The target is a DUF3846 domain-containing protein from Domibacillus.

Target sequence: MSVFTSQMRIYTVNFNTEKMMYEAEILEIPIESGAHQSNALNEILECDGVDIVDYSEDIALIVDDQGKFKPGNPVFEIVVEDGYKLELYGKIVFARNVYNEDSVDLAGLSLEEIEKLRNSLHINLIGILK

Starting minibinder sequence: LLRRFETTAAGVREELDRAAEENEDNPDDEIRIEYNIQTRRLTITYPARGYKIVFTPVGEDRFIGEEYEL

Computed backbone of the complex, before any changes:
């Protein structure tokens, strides 16, 4: 009997400061814990801990919680769905918010959700952290 | 169009770094850095100087810079 590790689809956004080009990826990563950080997210973000904020009710932004202290990180200004502006540092991961009785967990995005996000996302590079 | 030139990613980064430093030193100048993800164009606007520079990727490690009068 095989045991499948559930996978979640995420969308990532970064700015490659060597190429001076925007980079976006769609990745499939294992789901490790409903209420806990994922080792896969830490690896993707090259960090030891993450910060999770809302893009919308349904979509979370995940970033390095120490990203603003790491020289070389891109500095992004992002307009969330409510119209607020956030300043974020480093690669940004997008995932789905799932609301349970006692927790909010992360889950995968559909390709349709990613396409809508890609077409509607207002994100601007405003600098490179020194 | 005031000037057109070719540069590299390093040259674009150098211009961006200069703009960021100048913006810190003279925040009233309101230097803007804008990136269009669809066109992959990076625009740096220098209102006090009266021009903007648009960087467009045209190949591997190749960019065209264009200066426009505001």
């Amino acid at each position: 009997m095989s045991v499948f590790t559930s996978q979640m689809r995420i969308y990532t956004v970064n700015f490659n400061t060597e190429k001076m080009m925007y980079e976006a990826e769609i990745l499939e990563i294992p789901i490790e814990s409903g209420a806990h950080q994922s080792n896969a997210l830490n690896e993707i973000l090259e960090c030891d801990g993450v910060d999770i904020v809302d893009y919308s009710e349904d979509i979370a932004l995940i970033v390095d919680d120490q990203g603003k202290f790491k020289p070389g990180n891109p500095v992004f200004e992002i307009v969330v769905e409510d119209g607020y502006k956030l300043e974020l540092y480093g690669k940004i991961v997008f995932a789905r918010n799932v609301y349970n009785e006692d927790s909010v967990d992360l889950a995968g995005l559909s390709l349709e959700e990613i396409e809508k996000l890609r077409n509607s996302l207002h994100i601007n590079l405003i600098g490179i952290l020194k | 169009l005031l000037r057109r030139f070719e540069t590299t990613a390093a040259g674009v980064r150098e211009e961006l770094d200069r703009a960021a430093e100048e913006n810190e030193d003279n925040p009233d100048d309101e230097i803007r850095i804008e990136y269009n993800i669809q066109t992959r164009r990076l625009t740096i606007t220098y209102p006090a100087r009266g021009y903007k520079i648009v960087f467009t990727p045209v190949g591997e490690d190749r960019f065209i810079g264009e200066e426009y009068e505001l």

All structures and binding outcomes here are a computer model's predictions, not measurements.

## Step 1

What do L16F and R40E do to the starting binder?

Prediction: The pair is predicted to be advantageous and gives the new parent, the design that further mutations build on. In helix 1, L16 rests against target I128, while the larger F16 also reaches target M20, L125 and G127. Strand 3's position 40 largely withdraws from target M21, and binder I33 loses its packing against target I126. The ring's wider hydrophobic coverage plausibly explains the gain, though neither mutation is tested alone.

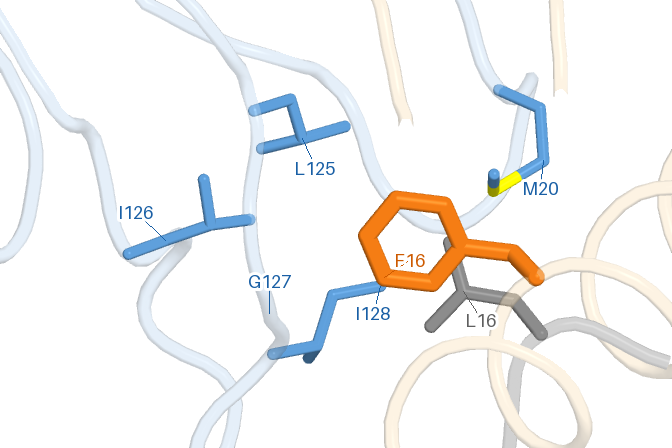
L16F, with the old side chain gray, the new one orange, and target M20 and L125 to I128 blue. The close-ups each come from a single predicted structure, whose polar contacts are dashed; the text counts only contacts that most of the models share.

## Step 2

Does E21D, in helix 1, matter?

Prediction: It is predicted to be tolerated, and the parent stays. E21 has no stable partner, whereas D21 forms a salt bridge with target K130, to no evident benefit.

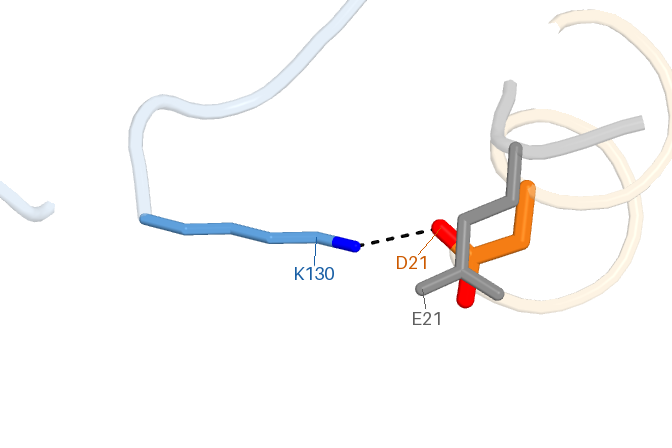
E21D beside target K130.

## Step 3

How does A20Q fare in the same helix?

Prediction: The design is predicted to bind better, so Q20 is kept. Alanine makes no lasting contact, but glutamine lies against target G127 and hydrogen-bonds to the backbone of target I128. Its length and amide tip appear to suit this accessible stretch of main chain.

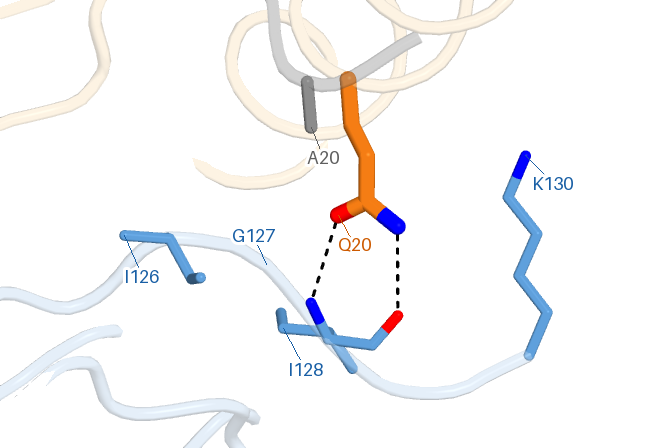
A20Q with target I126, G127, I128 and K130.

## Step 4

What happens when F16M, E21M and F63W are combined?

Prediction: They are predicted to be severely damaging and are dropped. M16 retains target M20 and I128 but gives up L125 and G127. Binder position 21 loses a faint contact with target K130. In strand 5, W63 meets target M20 as F63 does, while binder P57 separates from target M21. Losing the F16 ring is a plausible but unisolated cause.

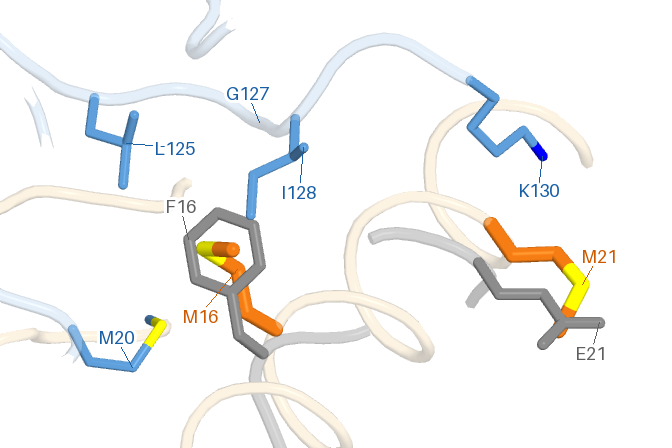
F16M and E21M with target M20, L125, G127, I128 and K130.

## Step 5

What does the charge reversal R13E do in helix 1?

Prediction: The design is predicted to bind worse, so R13 stays. Arginine spans target M20 and I128, while glutamate reaches only M20. Binder A9 and F63 also lose target M20, and binder P57 loses target M21. A shorter, acidic side chain may sit poorly near target E18.

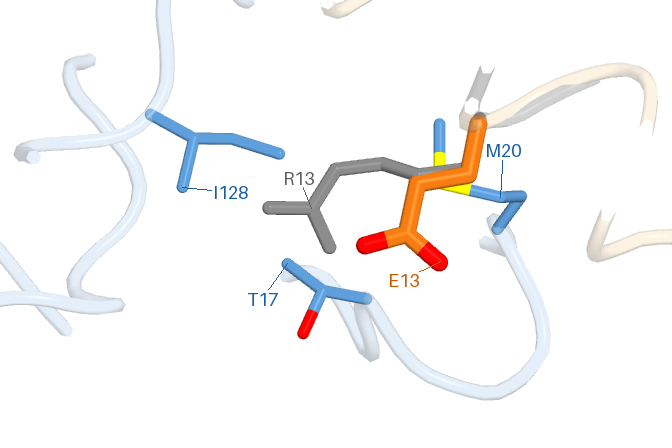
R13E with target T17, M20 and I128.

## Step 6

How does A9Y, earlier in that helix, affect binding?

Prediction: Binding is less likely, by the model, and A9 remains. Alanine nestles against target K19 and M20, but tyrosine keeps only K19. Binder P57 and F63 lose target M21 and M20 respectively, suggesting that the bulky ring disturbs the surrounding fit.

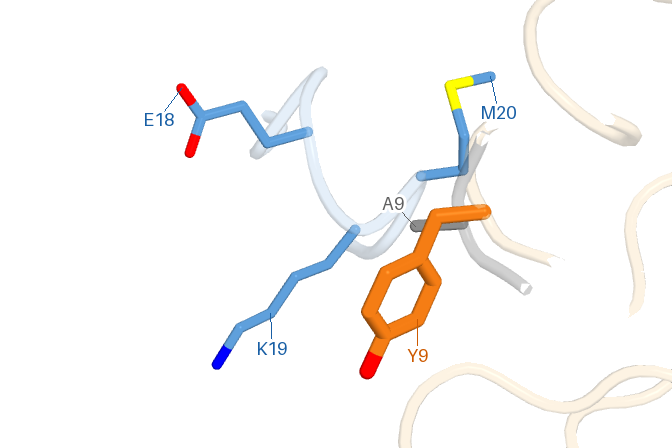
A9Y with target E18, K19 and M20.

## Step 7

What follows from E34Q in strand 2?

Prediction: The mutation is predicted to be neutral and is not adopted. Glutamate only grazes target N124, and glutamine's closer packing there brings no clear advantage.

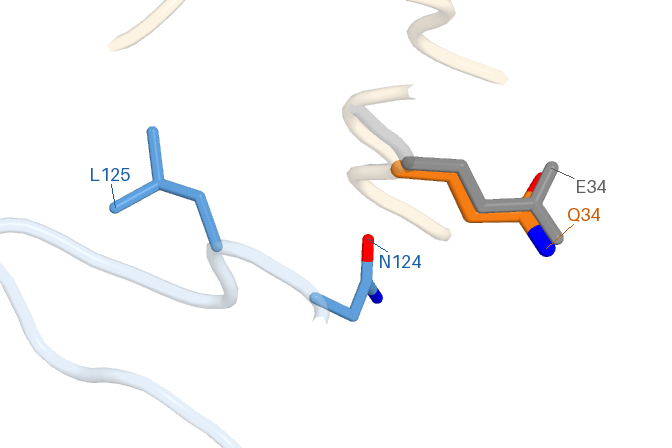
E34Q with target N124 and L125.

## Step 8

How do D17L, I33L and E40Q fare together?

Prediction: The combination is predicted to bind better and becomes the parent. In helix 1, L17 covers target I128, where D17 has no regular partner. Marginal contacts on strands 2 and 3 firm up: L33 makes a backbone hydrogen bond to target N124, and Q40 meets target M21 and hydrogen-bonds to the target Y22 backbone. Binder R13 trades target I128 for a hydrogen bond to the target E18 backbone, and binder A9 leaves target M20. Any of the mutations could contribute.

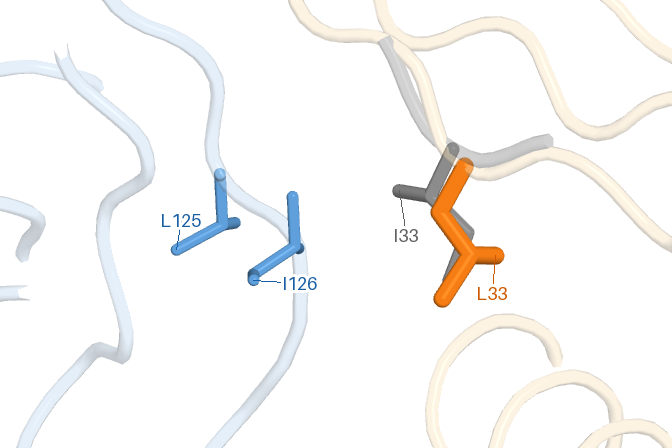
I33L with target L125 and I126.

## Step 9

Does the loop mutation D29L make a difference?

Prediction: Binding is about equally likely, by the model, and the parent is unchanged. Neither side chain steadily touches the target, which probably explains the indifference.

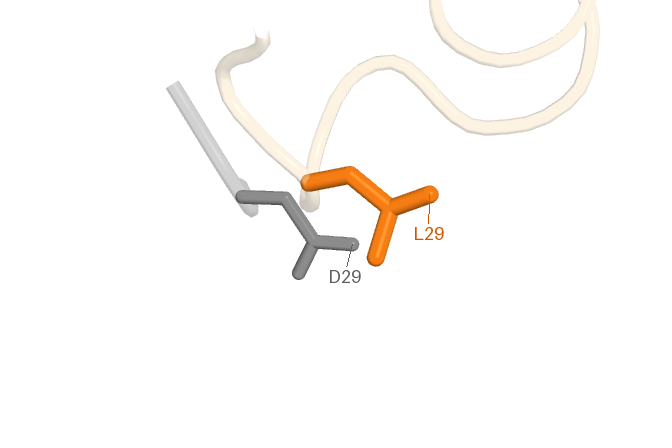
D29L, with no target residue near enough to draw.

## Step 10

What is the effect of A9S with Q20R?

Prediction: The pair is predicted to bind far worse and is discarded. S9 keeps target K19 and adds a hydrogen bond to the target E18 backbone. R20 still bonds to the target I128 backbone but shifts from target G127 to K130, and binder L17 loses target I128. Neighbouring positive charges and lost packing may be responsible, although A9S cannot be cleared.

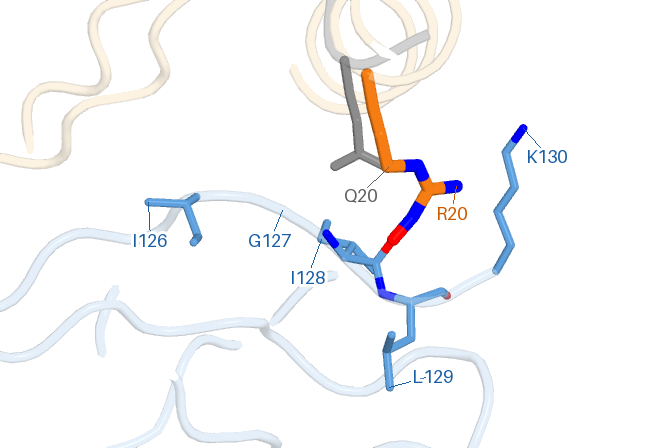
Q20R with target I126 to K130.

## Step 11

What comes of R13N, L42E and P57K?

Prediction: Binding is far less likely, by the model, and none is kept. In the parent, R13 engages target T17, E18 and M20, L42 in strand 3 skims target M20, and P57 in strand 4 rests on target M21. The mutant cannot be placed reliably, so its contacts are unknown. New charges beside the target's methionines could be unfavorable, as could losing the arginine.

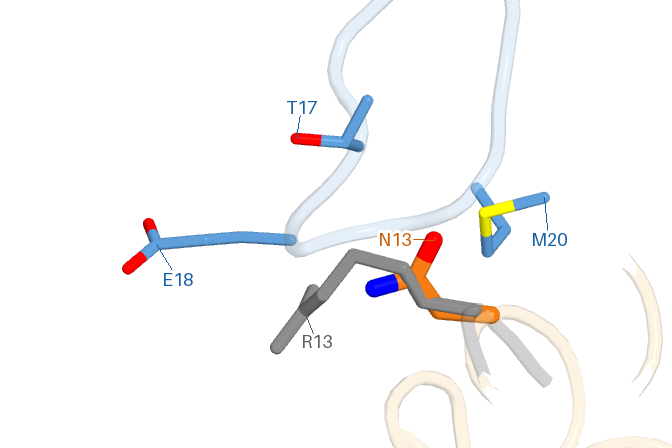
R13N with target T17, E18 and M20.

## Step 12

How does R13K compare with the parent?

Prediction: It is predicted to be tolerated, but R13 stays. Arginine hydrogen-bonds to the backbones of target T17 and E18, whereas lysine leans on T17 and forms a salt bridge with E18. Both touch target M20, so either long, positive side chain seems to serve.

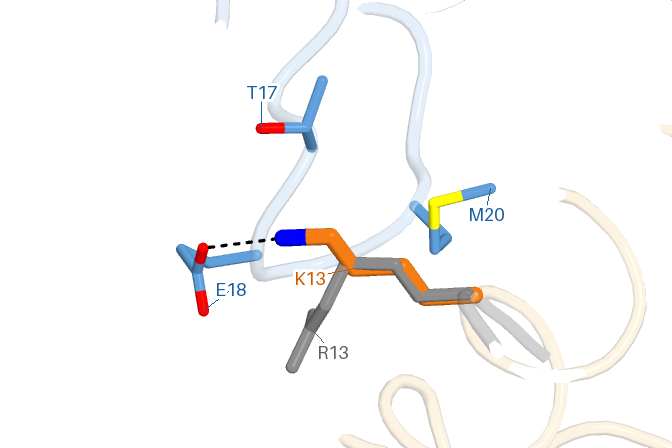
R13K with target T17, E18 and M20.

## Step 13

What do R13T, Q20F and L33I do jointly?

Prediction: They are predicted to be highly damaging, and the parent stands. The replaced residues all make hydrogen bonds: R13 to target T17 and E18, Q20 to target I128, and L33, through its backbone, to target N124. The model finds no trustworthy arrangement for the mutant, and no single mutation can be blamed.

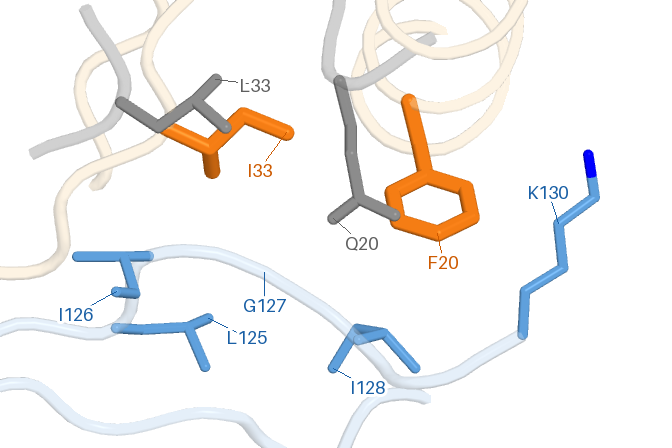
Q20F and L33I with target L125 to I128 and K130.

## Step 14

Does Q38H, in a binder loop, change anything?

Prediction: It is predicted to be advantageous and is carried forward. Both side chains merely brush target R118, so local contacts do not explain the gain. Elsewhere, binder F63 picks up target M21, perhaps through a small shift in fit.

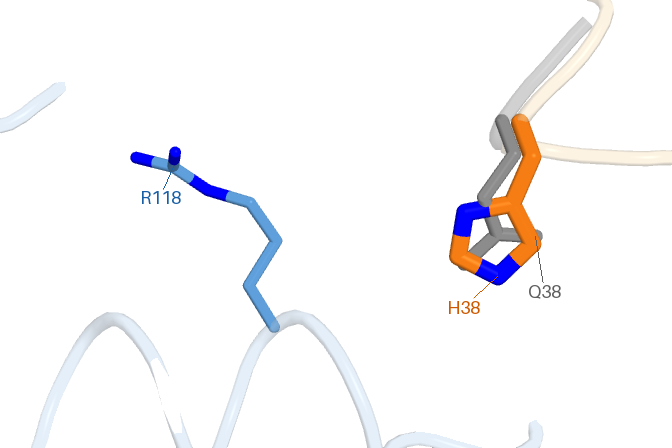
Q38H beside target R118.

## Step 15

What results from F63M in strand 5?

Prediction: The design is predicted to bind much worse, so F63 is retained. Phenylalanine presses against target M20 and M21, while methionine scarcely reaches target K19 and M20. Binder P57 also loses target M21. The phenyl ring's shape appears to matter beyond hydrophobicity alone.

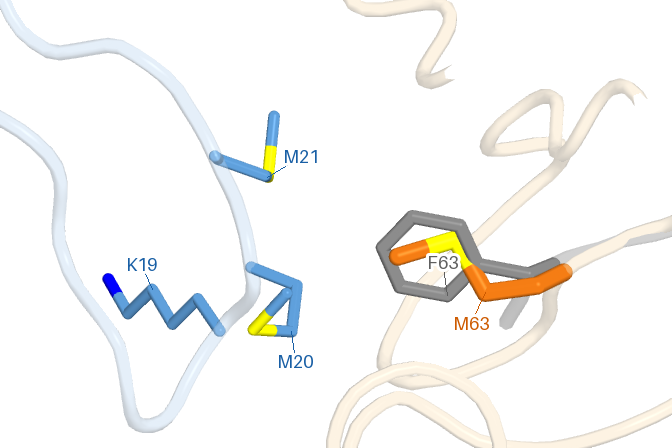
F63M with target K19, M20 and M21.

## Step 16

How does D29L fare alongside L33I?

Prediction: The pair is predicted to be damaging and is set aside. Binder position 29 remains out of contact, while I33 loses the backbone hydrogen bond to target N124 and only skirts target N124 and L125. Since D29L alone is neutral in step 9, L33I is the likelier cause, perhaps because branching near the backbone alters how the strand sits.

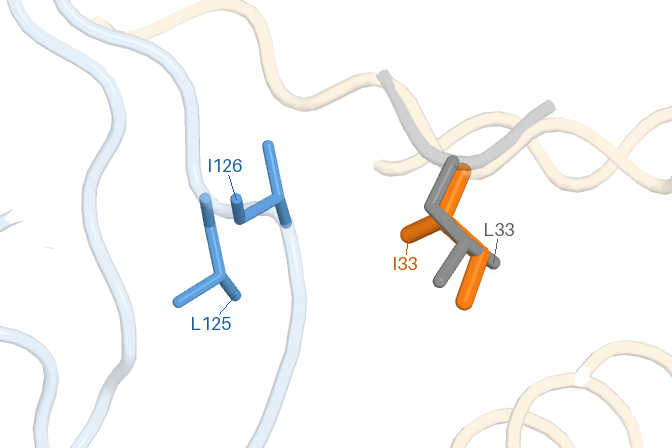
L33I with target L125 and I126.

## Step 17

What does the loop mutation I37Y do?

Prediction: The design is predicted to bind about as well, and I37 stays. Tyrosine keeps isoleucine's contacts with target Y22 and I123, adds target V13 and L121, and hydrogen-bonds to target Y11. Binder A9 and Y35 gain target M20, with Y35's hydrogen bond moving from the target Y22 backbone to that of M20. However, binder F63 loses target M20 and M21, which may cancel the gains.

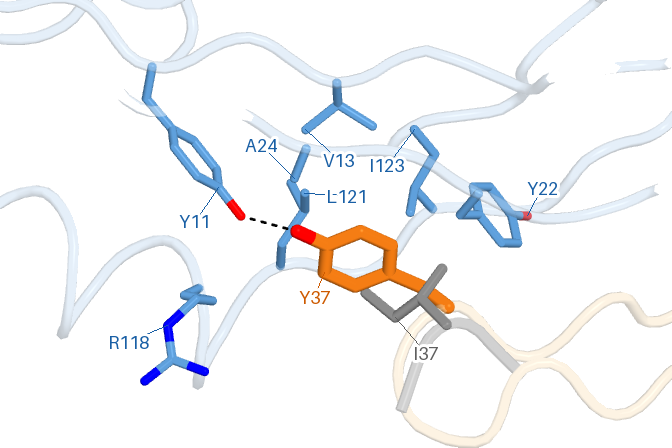
I37Y with target Y11, V13, Y22, L121 and I123.

## What the predictions favor

The best design comes from step 14 and is predicted to bind far better than the start. It carries L16F, D17L, A20Q, I33L, Q38H and R40Q.

Final sequence: LLRRFETTAAGVREEFLRAQEENEDNPDDEIRLEYNIHTQRLTITYPARGYKIVFTPVGEDRFIGEEYEL

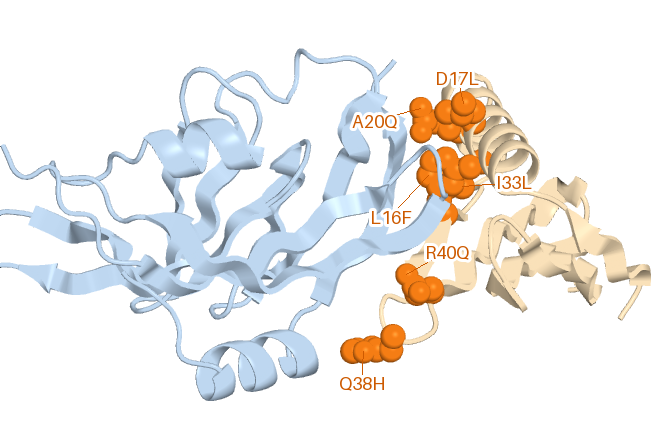
The final complex, with the target pale blue, the binder pale orange and mutated side chains as orange spheres.

The predictions favor hydrophobic cover for target M20, M21 and I128. Binder F16 and F63 supply it, supported by V12, L17 and P57, with the clearest evidence for F63. Binder Y35 and I37 cover target Y22.

Around this packing, the model favors hydrogen bonds and a matching charge: a long, positive residue at binder position 13 near target E18, glutamine at 20 for the target I128 backbone, and probably leucine at 33 for the backbone bond to target N124. Binder Q40 helps as part of a group, if at all, and H38 is favored for unclear reasons.

The predictions argue against tyrosine at binder position 9, glutamate at 13 and methionine at 63. Arginine at 20 and charges at 42 and 57 are suspect, though tested only in combinations. Added contacts bring little predicted benefit when they displace the packing around the target's methionines.